Q: Which surface does the binder cover? The target is the translocation protein TolB from Klebsiella, possibly just one domain of it, and the binder is a 64-residue minibinder.

Target: MAFALSKTGSLNLYVMDLGSGQIRQVTNGRSNNTEPSWFPDSQNLAFTSDQAGRPQVYKVNINGGTPQRITWEGSQNQDADVSADGKTMVMVSSAGGQQHIAKQDLETGGVQVLSSTFFRRNAKSGT

Starting binder: MTEEERRLELAKEVARRVIEELKEDLGDDPDDYEVEFSSRKKMGRYSYTFRLRLGGKTFYLIIN

Computed backbone of the complex, before any changes:
Amino acid sequence: MAFALSKTGSLNLYVMDLGSGQIRQVTNGRSNNTEPSWFPDSQNLAFTSDQAGRPQVYKVNINGGTPQRITWEGSQNQDADVSADGKTMVMVSSAGGQQHIAKQDLETGGVQVLSSTFFRRNAKSGT
Amino acid sequence: MTEEERRLELAKEVARRVIEELKEDLGDDPDDYEVEFSSRKKMGRYSYTFRLRLGGKTFYLIIN
């Protein structure tokens, strides 16, 4: 089980073993790291990080290592969901302040727009 | 039990375990403990947020 927790002051990723209840920290640092999604190998997580200034998707091994940025197209990418075969992911992608659902091929890095979703920034609405 | 009900129960169990972990790290103060729960739907799935107040500190736990 993977989750985000602000124990270190910012949101970092943790993994809990559901059998033992043991919790360990996977990511560190001062960026916010959220929205984990498992690869089918049960060893790697995709996640959203703002360490590059804007949200982007990274991949990390739960046993250690430096997270690697895996999204390079668009101004920001977030909320990735890795496919059951581990070959693609879908995510919310933005360019020019407009959001859309995109699918990235994790072997080639190729990105395909699946739908267009418009998001209004700084809109004031009631609660 | 629906899949969504199952995910919520798992999220609550994870939250209880995280609270135990935080209490151990902060020292035991039984009167200084609060939980606020919220949920929101993103891309057809619920994201669960627990706002935890322990020992005068606030922690956010987010489960997708």

A: It covers a largely hydrophobic stretch of strands and the neighbouring loops. The binder's first helix lies across target M1, F3, L5 and M16, while its third strand pairs with the target backbone at A4 and S6. Target K7 and E35 add charges in the loops. All structures and effects on binding described here come from computation, not from laboratory measurement.

Q: What does E4->D + M43->R do to the starting binder?

A: Predicted affinity is higher. Binder loop residue 43 trades hydrophobic contact with target V92 and I101 for a salt bridge and a hydrogen bond to the backbone at target D79. Binder E21 also gains a salt bridge to target K7. Position 4 stays clear of the target, so arginine is the likelier cause, though it is not isolated. Both mutations enter the baseline.

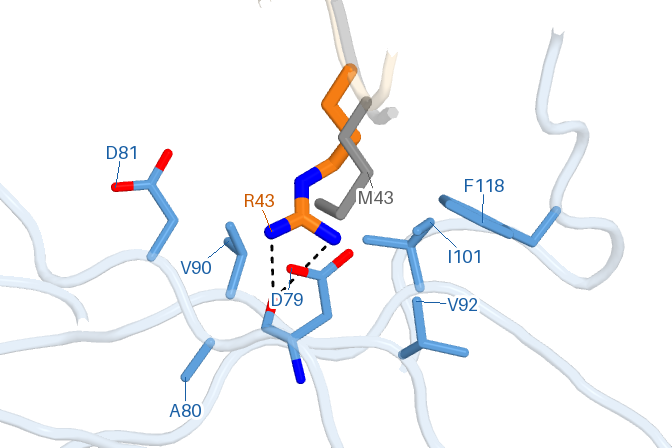
M43->R near target D79, D81, V92 and I101, with the old side chain gray, the new one orange and target residues blue. Dashes in these pictures mark polar contacts in a single prediction; the text counts only contacts that most of the models share.

Q: How does E13->L + T58->I compare with that baseline?

A: It is predicted to be neutral and is not kept. The helix leucine only grazes target M16 and L18, and strand position 58 skims target S6 with either side chain. Probably neither buries much hydrophobic surface.

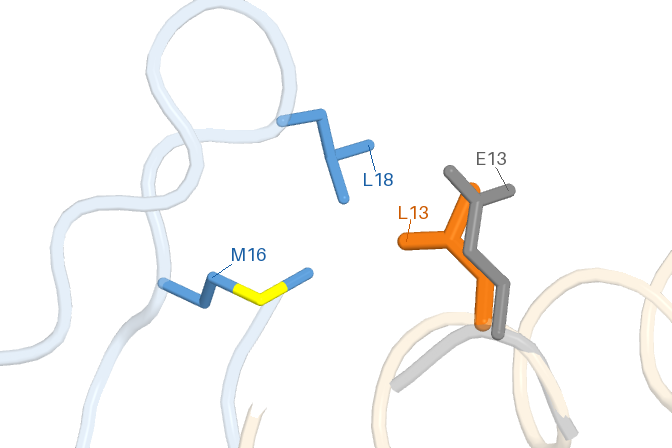
E13->L beside target M16 and L18.

Q: And L8->E + R45->I?

A: Predicted binding is weaker. Neither helix position 8 nor strand position 45 has a lasting target contact, before or after. Binder E21 loses its bridge to target K7, while binder D25 and L61 gain contact with K7 and L5. These shifts offer no clear explanation.

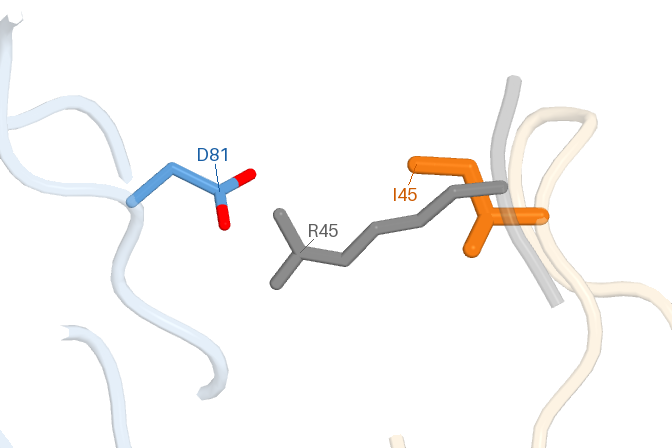
R45->I with target D81.

Q: What about L22->F + R43->K?

A: It scores far below the baseline. The helix phenylalanine reaches target L5 as well as K7, and the E21 bridge disappears. Lysine keeps the hydrogen bond to the backbone of target D79, but its salt bridge moves to D81. The ring may crowd the helix, or lysine may poorly replace arginine's broad charged group.

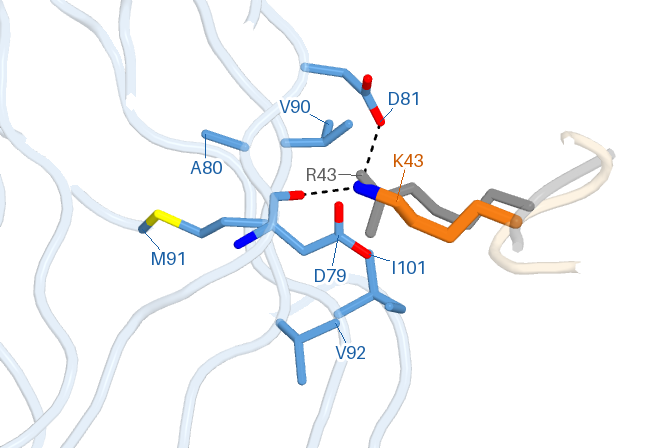
R43->K near target D79, D81 and V92.

Q: How does L8->I + Y46->A fare?

A: It is expected to hurt. Neither position engages the target persistently, so the contacts don't explain it. Removing a large ring from the second strand could disturb the binder's own fold.

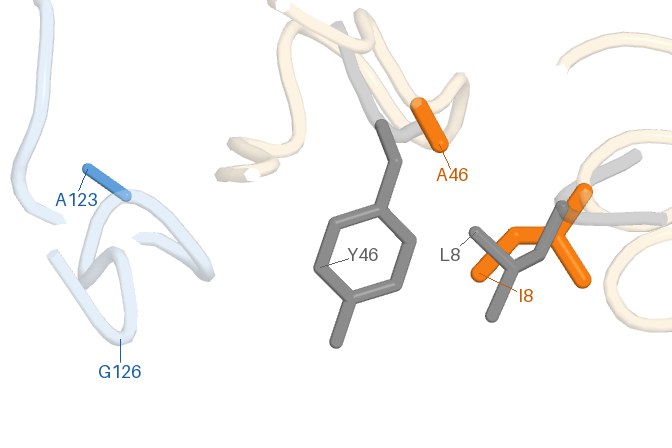
L8->I + Y46->A with target A123 and G126.

Q: What happens with R17->H + F59->Q?

A: Predicted affinity is lower. On the helix, histidine retains contact with target M16 and G21, adds I23 and hydrogen-bonds to the G21 backbone. On the third strand, glutamine still lies against target K7 and bonds to its backbone, while the E21 bridge is lost. The new bonds may not repay the loss of phenylalanine's flat face against the hydrocarbon part of that lysine.

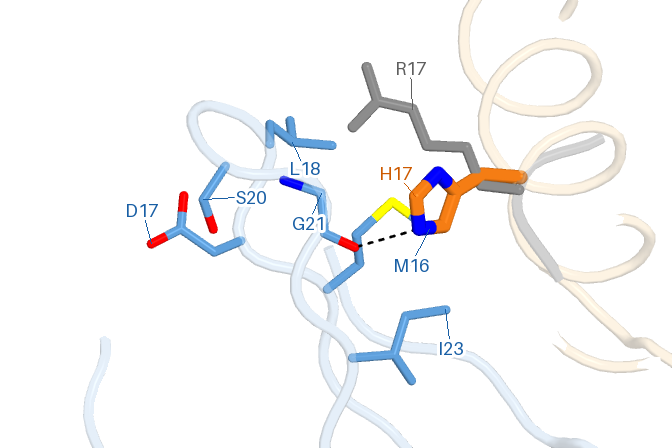
R17->H near target M16, G21 and I23.

Q: And R40->F + Y60->D?

A: It scores level with the baseline, which stays. Strand position 40 gives up a marginal contact with target R121, and binder N64 gains one with target E35. Position 60 bonds to target S6 through its backbone, which aspartate does just as tyrosine did.

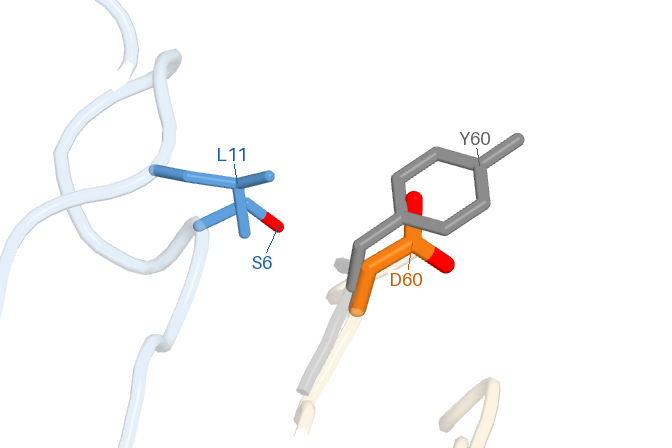
Y60->D beside target S6 and L11.

Q: What does F59->I + L61->N do?

A: Predicted binding is much weaker, and the binder can no longer be placed reliably. These third-strand residues had rested against target K7 and F3. Losing the ring while setting a polar amide beside F3 plausibly undermines the strand's docking, though the two effects cannot be separated.

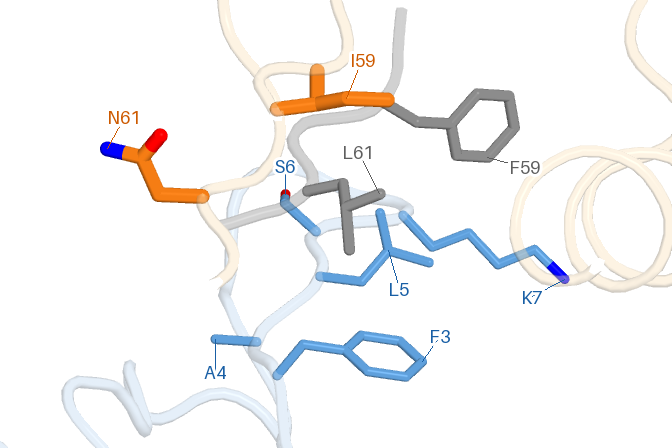
F59->I + L61->N beside target F3, L5 and K7.

Q: What about K23->A alone?

A: It is predicted to be beneficial and joins the baseline. Neither side chain holds a target contact, so the reason is unclear; alanine may stabilise the helix. The bridge from binder E21 to target K7 vanishes here too, which suggests that its loss does not explain the earlier declines.

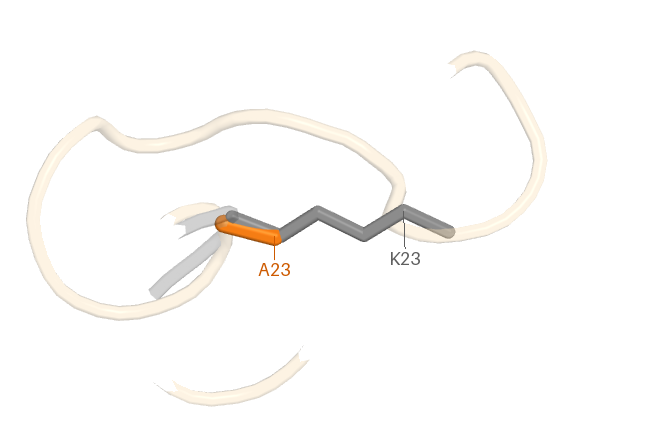
K23->A, with no target residue close enough to draw.

Q: How does F59->L do on this baseline?

A: Predicted affinity is lower. Leucine merely brushes target S6 and K7, where phenylalanine sat firmly against K7, and a new contact between binder L61 and target L5 does not compensate. As a lone mutation, it suggests that the ring's size or shape matters beyond being hydrophobic.

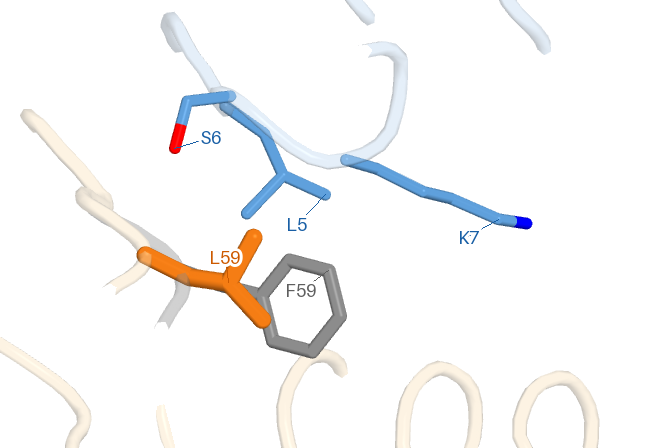
F59->L beside target L5, S6 and K7.

Q: And D25->E + N64->Q?

A: This variant scores below the baseline. Helix position 25 keeps its salt bridge to target K7, and the terminal glutamine makes fuller contact with target E35. The contacts leave the decline unexplained, although longer side chains can cost more to immobilise.

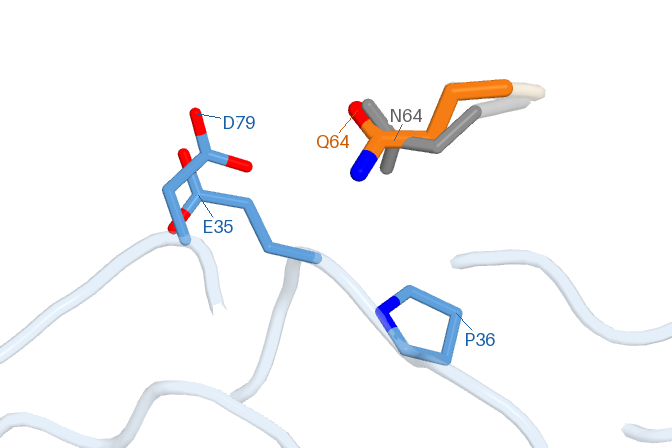
N64->Q near target E35, P36 and D79.

Q: What follows from R17->N?

A: Predicted binding is about the same, and arginine stays. Asparagine keeps contact with target M16 but loses I23 and G21, including the hydrogen bond, while binder E21 regains its bridge to K7. Arginine's extra contacts appear dispensable, or the bridge offsets them.

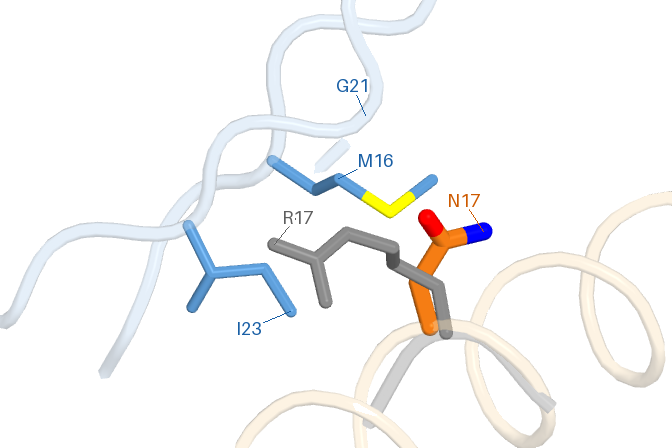
R17->N near target M16, G21 and I23.

Q: What about Y60->D on its own?

A: It is predicted to be neutral. The hydrogen bonds to target S6 persist, consistent with a position that contributes through its backbone.

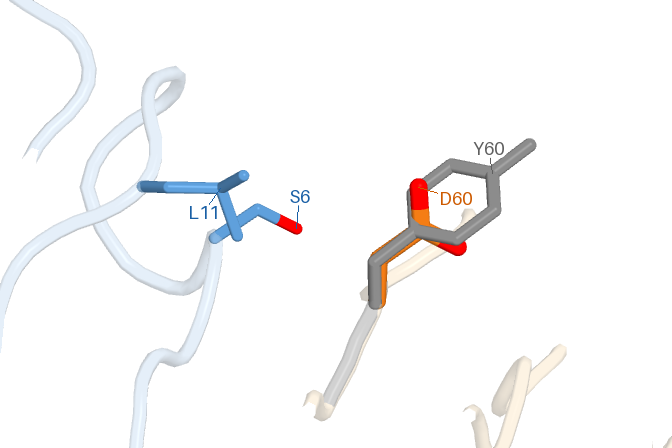
Y60->D with target S6 and L11.

Q: How does E21->N + F59->S fare?

A: It is expected to hurt. The helix asparagine settles against target I23, and serine hydrogen-bonds to the backbone of target S6 and K7, but binder R17 loses its bond to G21. Given the leucine result, the missing ring is the likelier cause, and polar bonds seem a poor substitute.

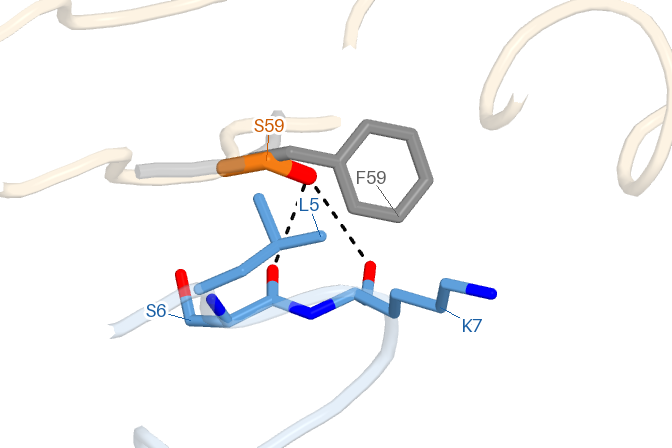
F59->S beside target L5, S6 and K7.

Q: And E13->L + Y60->D together?

A: Predicted affinity is essentially unchanged, so neither is adopted. Leucine just reaches target M16, and the backbone pairing with target S6 holds.

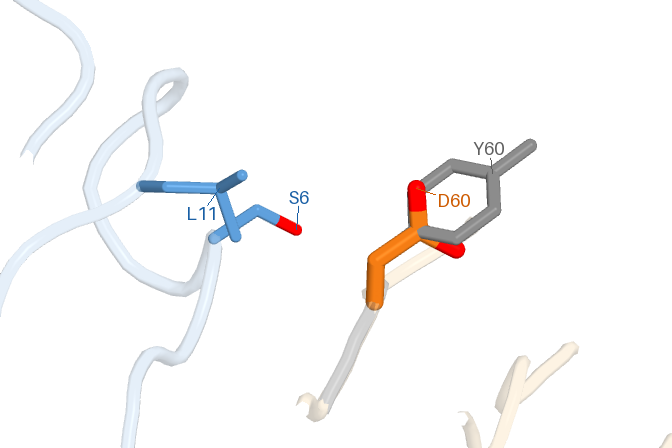
Y60->D next to target S6 and L11.

Q: What does V14->I + K42->E do?

A: Predicted binding is weaker. Isoleucine meets the same target residues as valine: M1, F3 and M16. On the first strand, glutamate forfeits lysine's salt bridges to target E35 and D79 and puts a negative charge near D79, though it touches target R120. Binder R45 gains a bridge to D79, but R43 loses one it had with D81, and L10 leaves target L18. Repulsion is the probable cause, although the larger isoleucine may contribute.

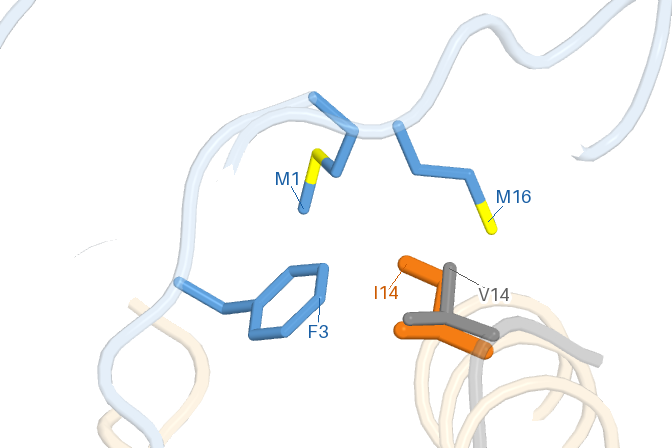
V14->I against target M1, F3 and M16.

Q: What about R17->V + V18->F?

A: It scores far below the baseline, with no dependable binding arrangement predicted. Binder V18 had nestled against target F3 and L5, where a ring may not fit. Since position 17 tolerates asparagine, crowding at 18 is the stronger suspect, but valine at 17 could also weaken the helix.

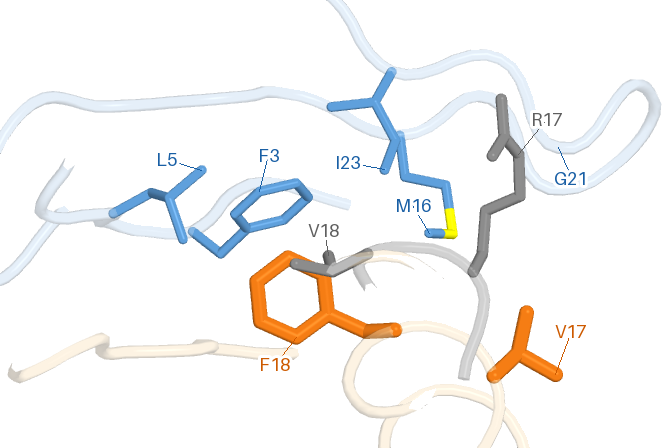
R17->V + V18->F near target F3, L5, M16 and I23.

Q: And R43->K + I62->W?

A: Predicted affinity is much lower. Lysine preserves the bonds to target D79 and D81. Tryptophan keeps the backbone pairing with target A4 and the contact with L11, and adds T34. The contacts don't account for the drop. Both variants with K43 fare very poorly, but each also introduces a bulky ring, so the cause remains open.

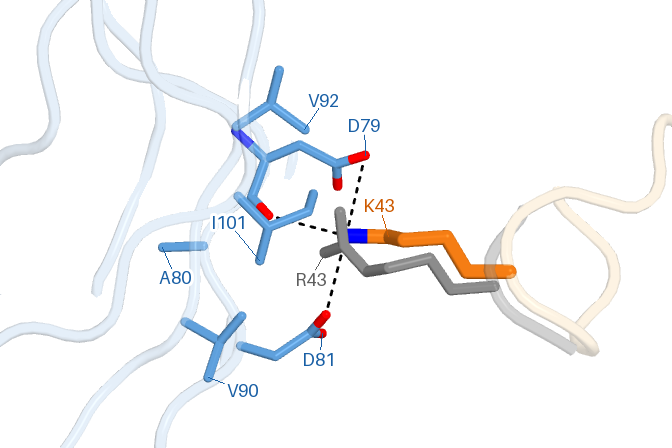
R43->K with target D79, D81 and V92.

Q: What does E13->L do by itself?

A: It is predicted to be neutral and is left out. Leucine makes only glancing contact with target M16, apparently too far toward the rim to matter.

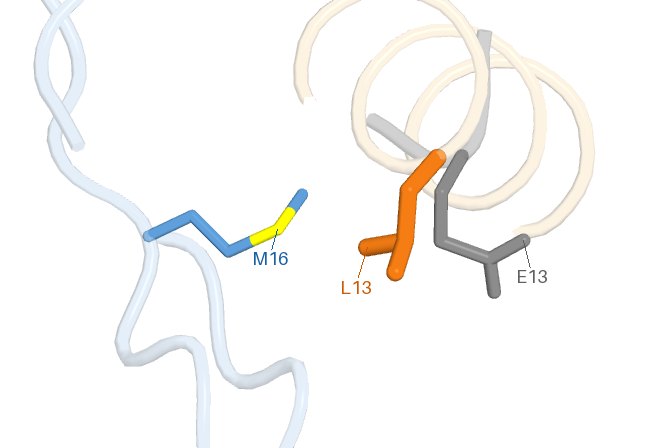
E13->L beside target M16.

Q: Which design is best overall?

A: The one carrying E4->D + K23->A + M43->R. Its predicted binding is stronger than that of the starting binder, and its interface is modelled with confidence.

Final binder: MTEDERRLELAKEVARRVIEELAEDLGDDPDDYEVEFSSRKKRGRYSYTFRLRLGGKTFYLIIN

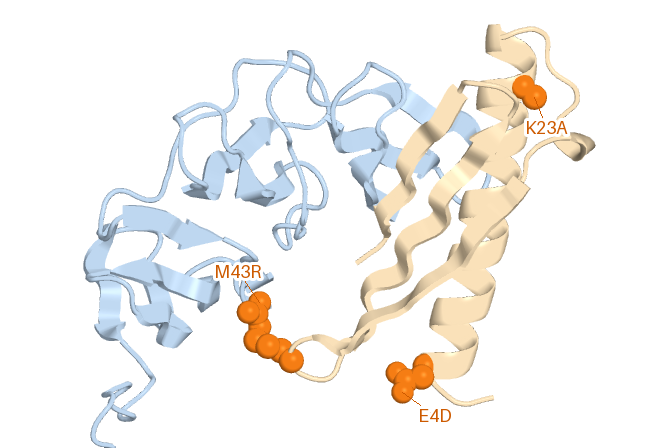
The final complex, with the target pale blue, the binder pale orange and side chains that differ from the start as orange spheres.

Q: What does this target want from a binder?

A: The predictions favor compact hydrophobic side chains at binder L10, V14 and V18 over the target patch of M1, F3, L5, M16 and L18. Alongside, they favor a strand paired with target S6 and A4 through the backbones of binder 60 and 62, with L61 against target F3 and I62 against L11. Target K7 is best served by phenylalanine at 59, flanked by binder L22 and D25. The acidic group of target E35, D79 and D81 suits positive charge, supplied by binder K42 and R43. Away from the interface, alanine is preferred to lysine at 23.

Positions 13, 17 and 60 tolerate some substitution without predicted gain. The clearest thing to avoid is replacing F59 with leucine. Paired mutations also caution against other replacements there, a polar residue at 61, an acid at 42, lysine at 43 and bulky rings at 18, 22 or 62.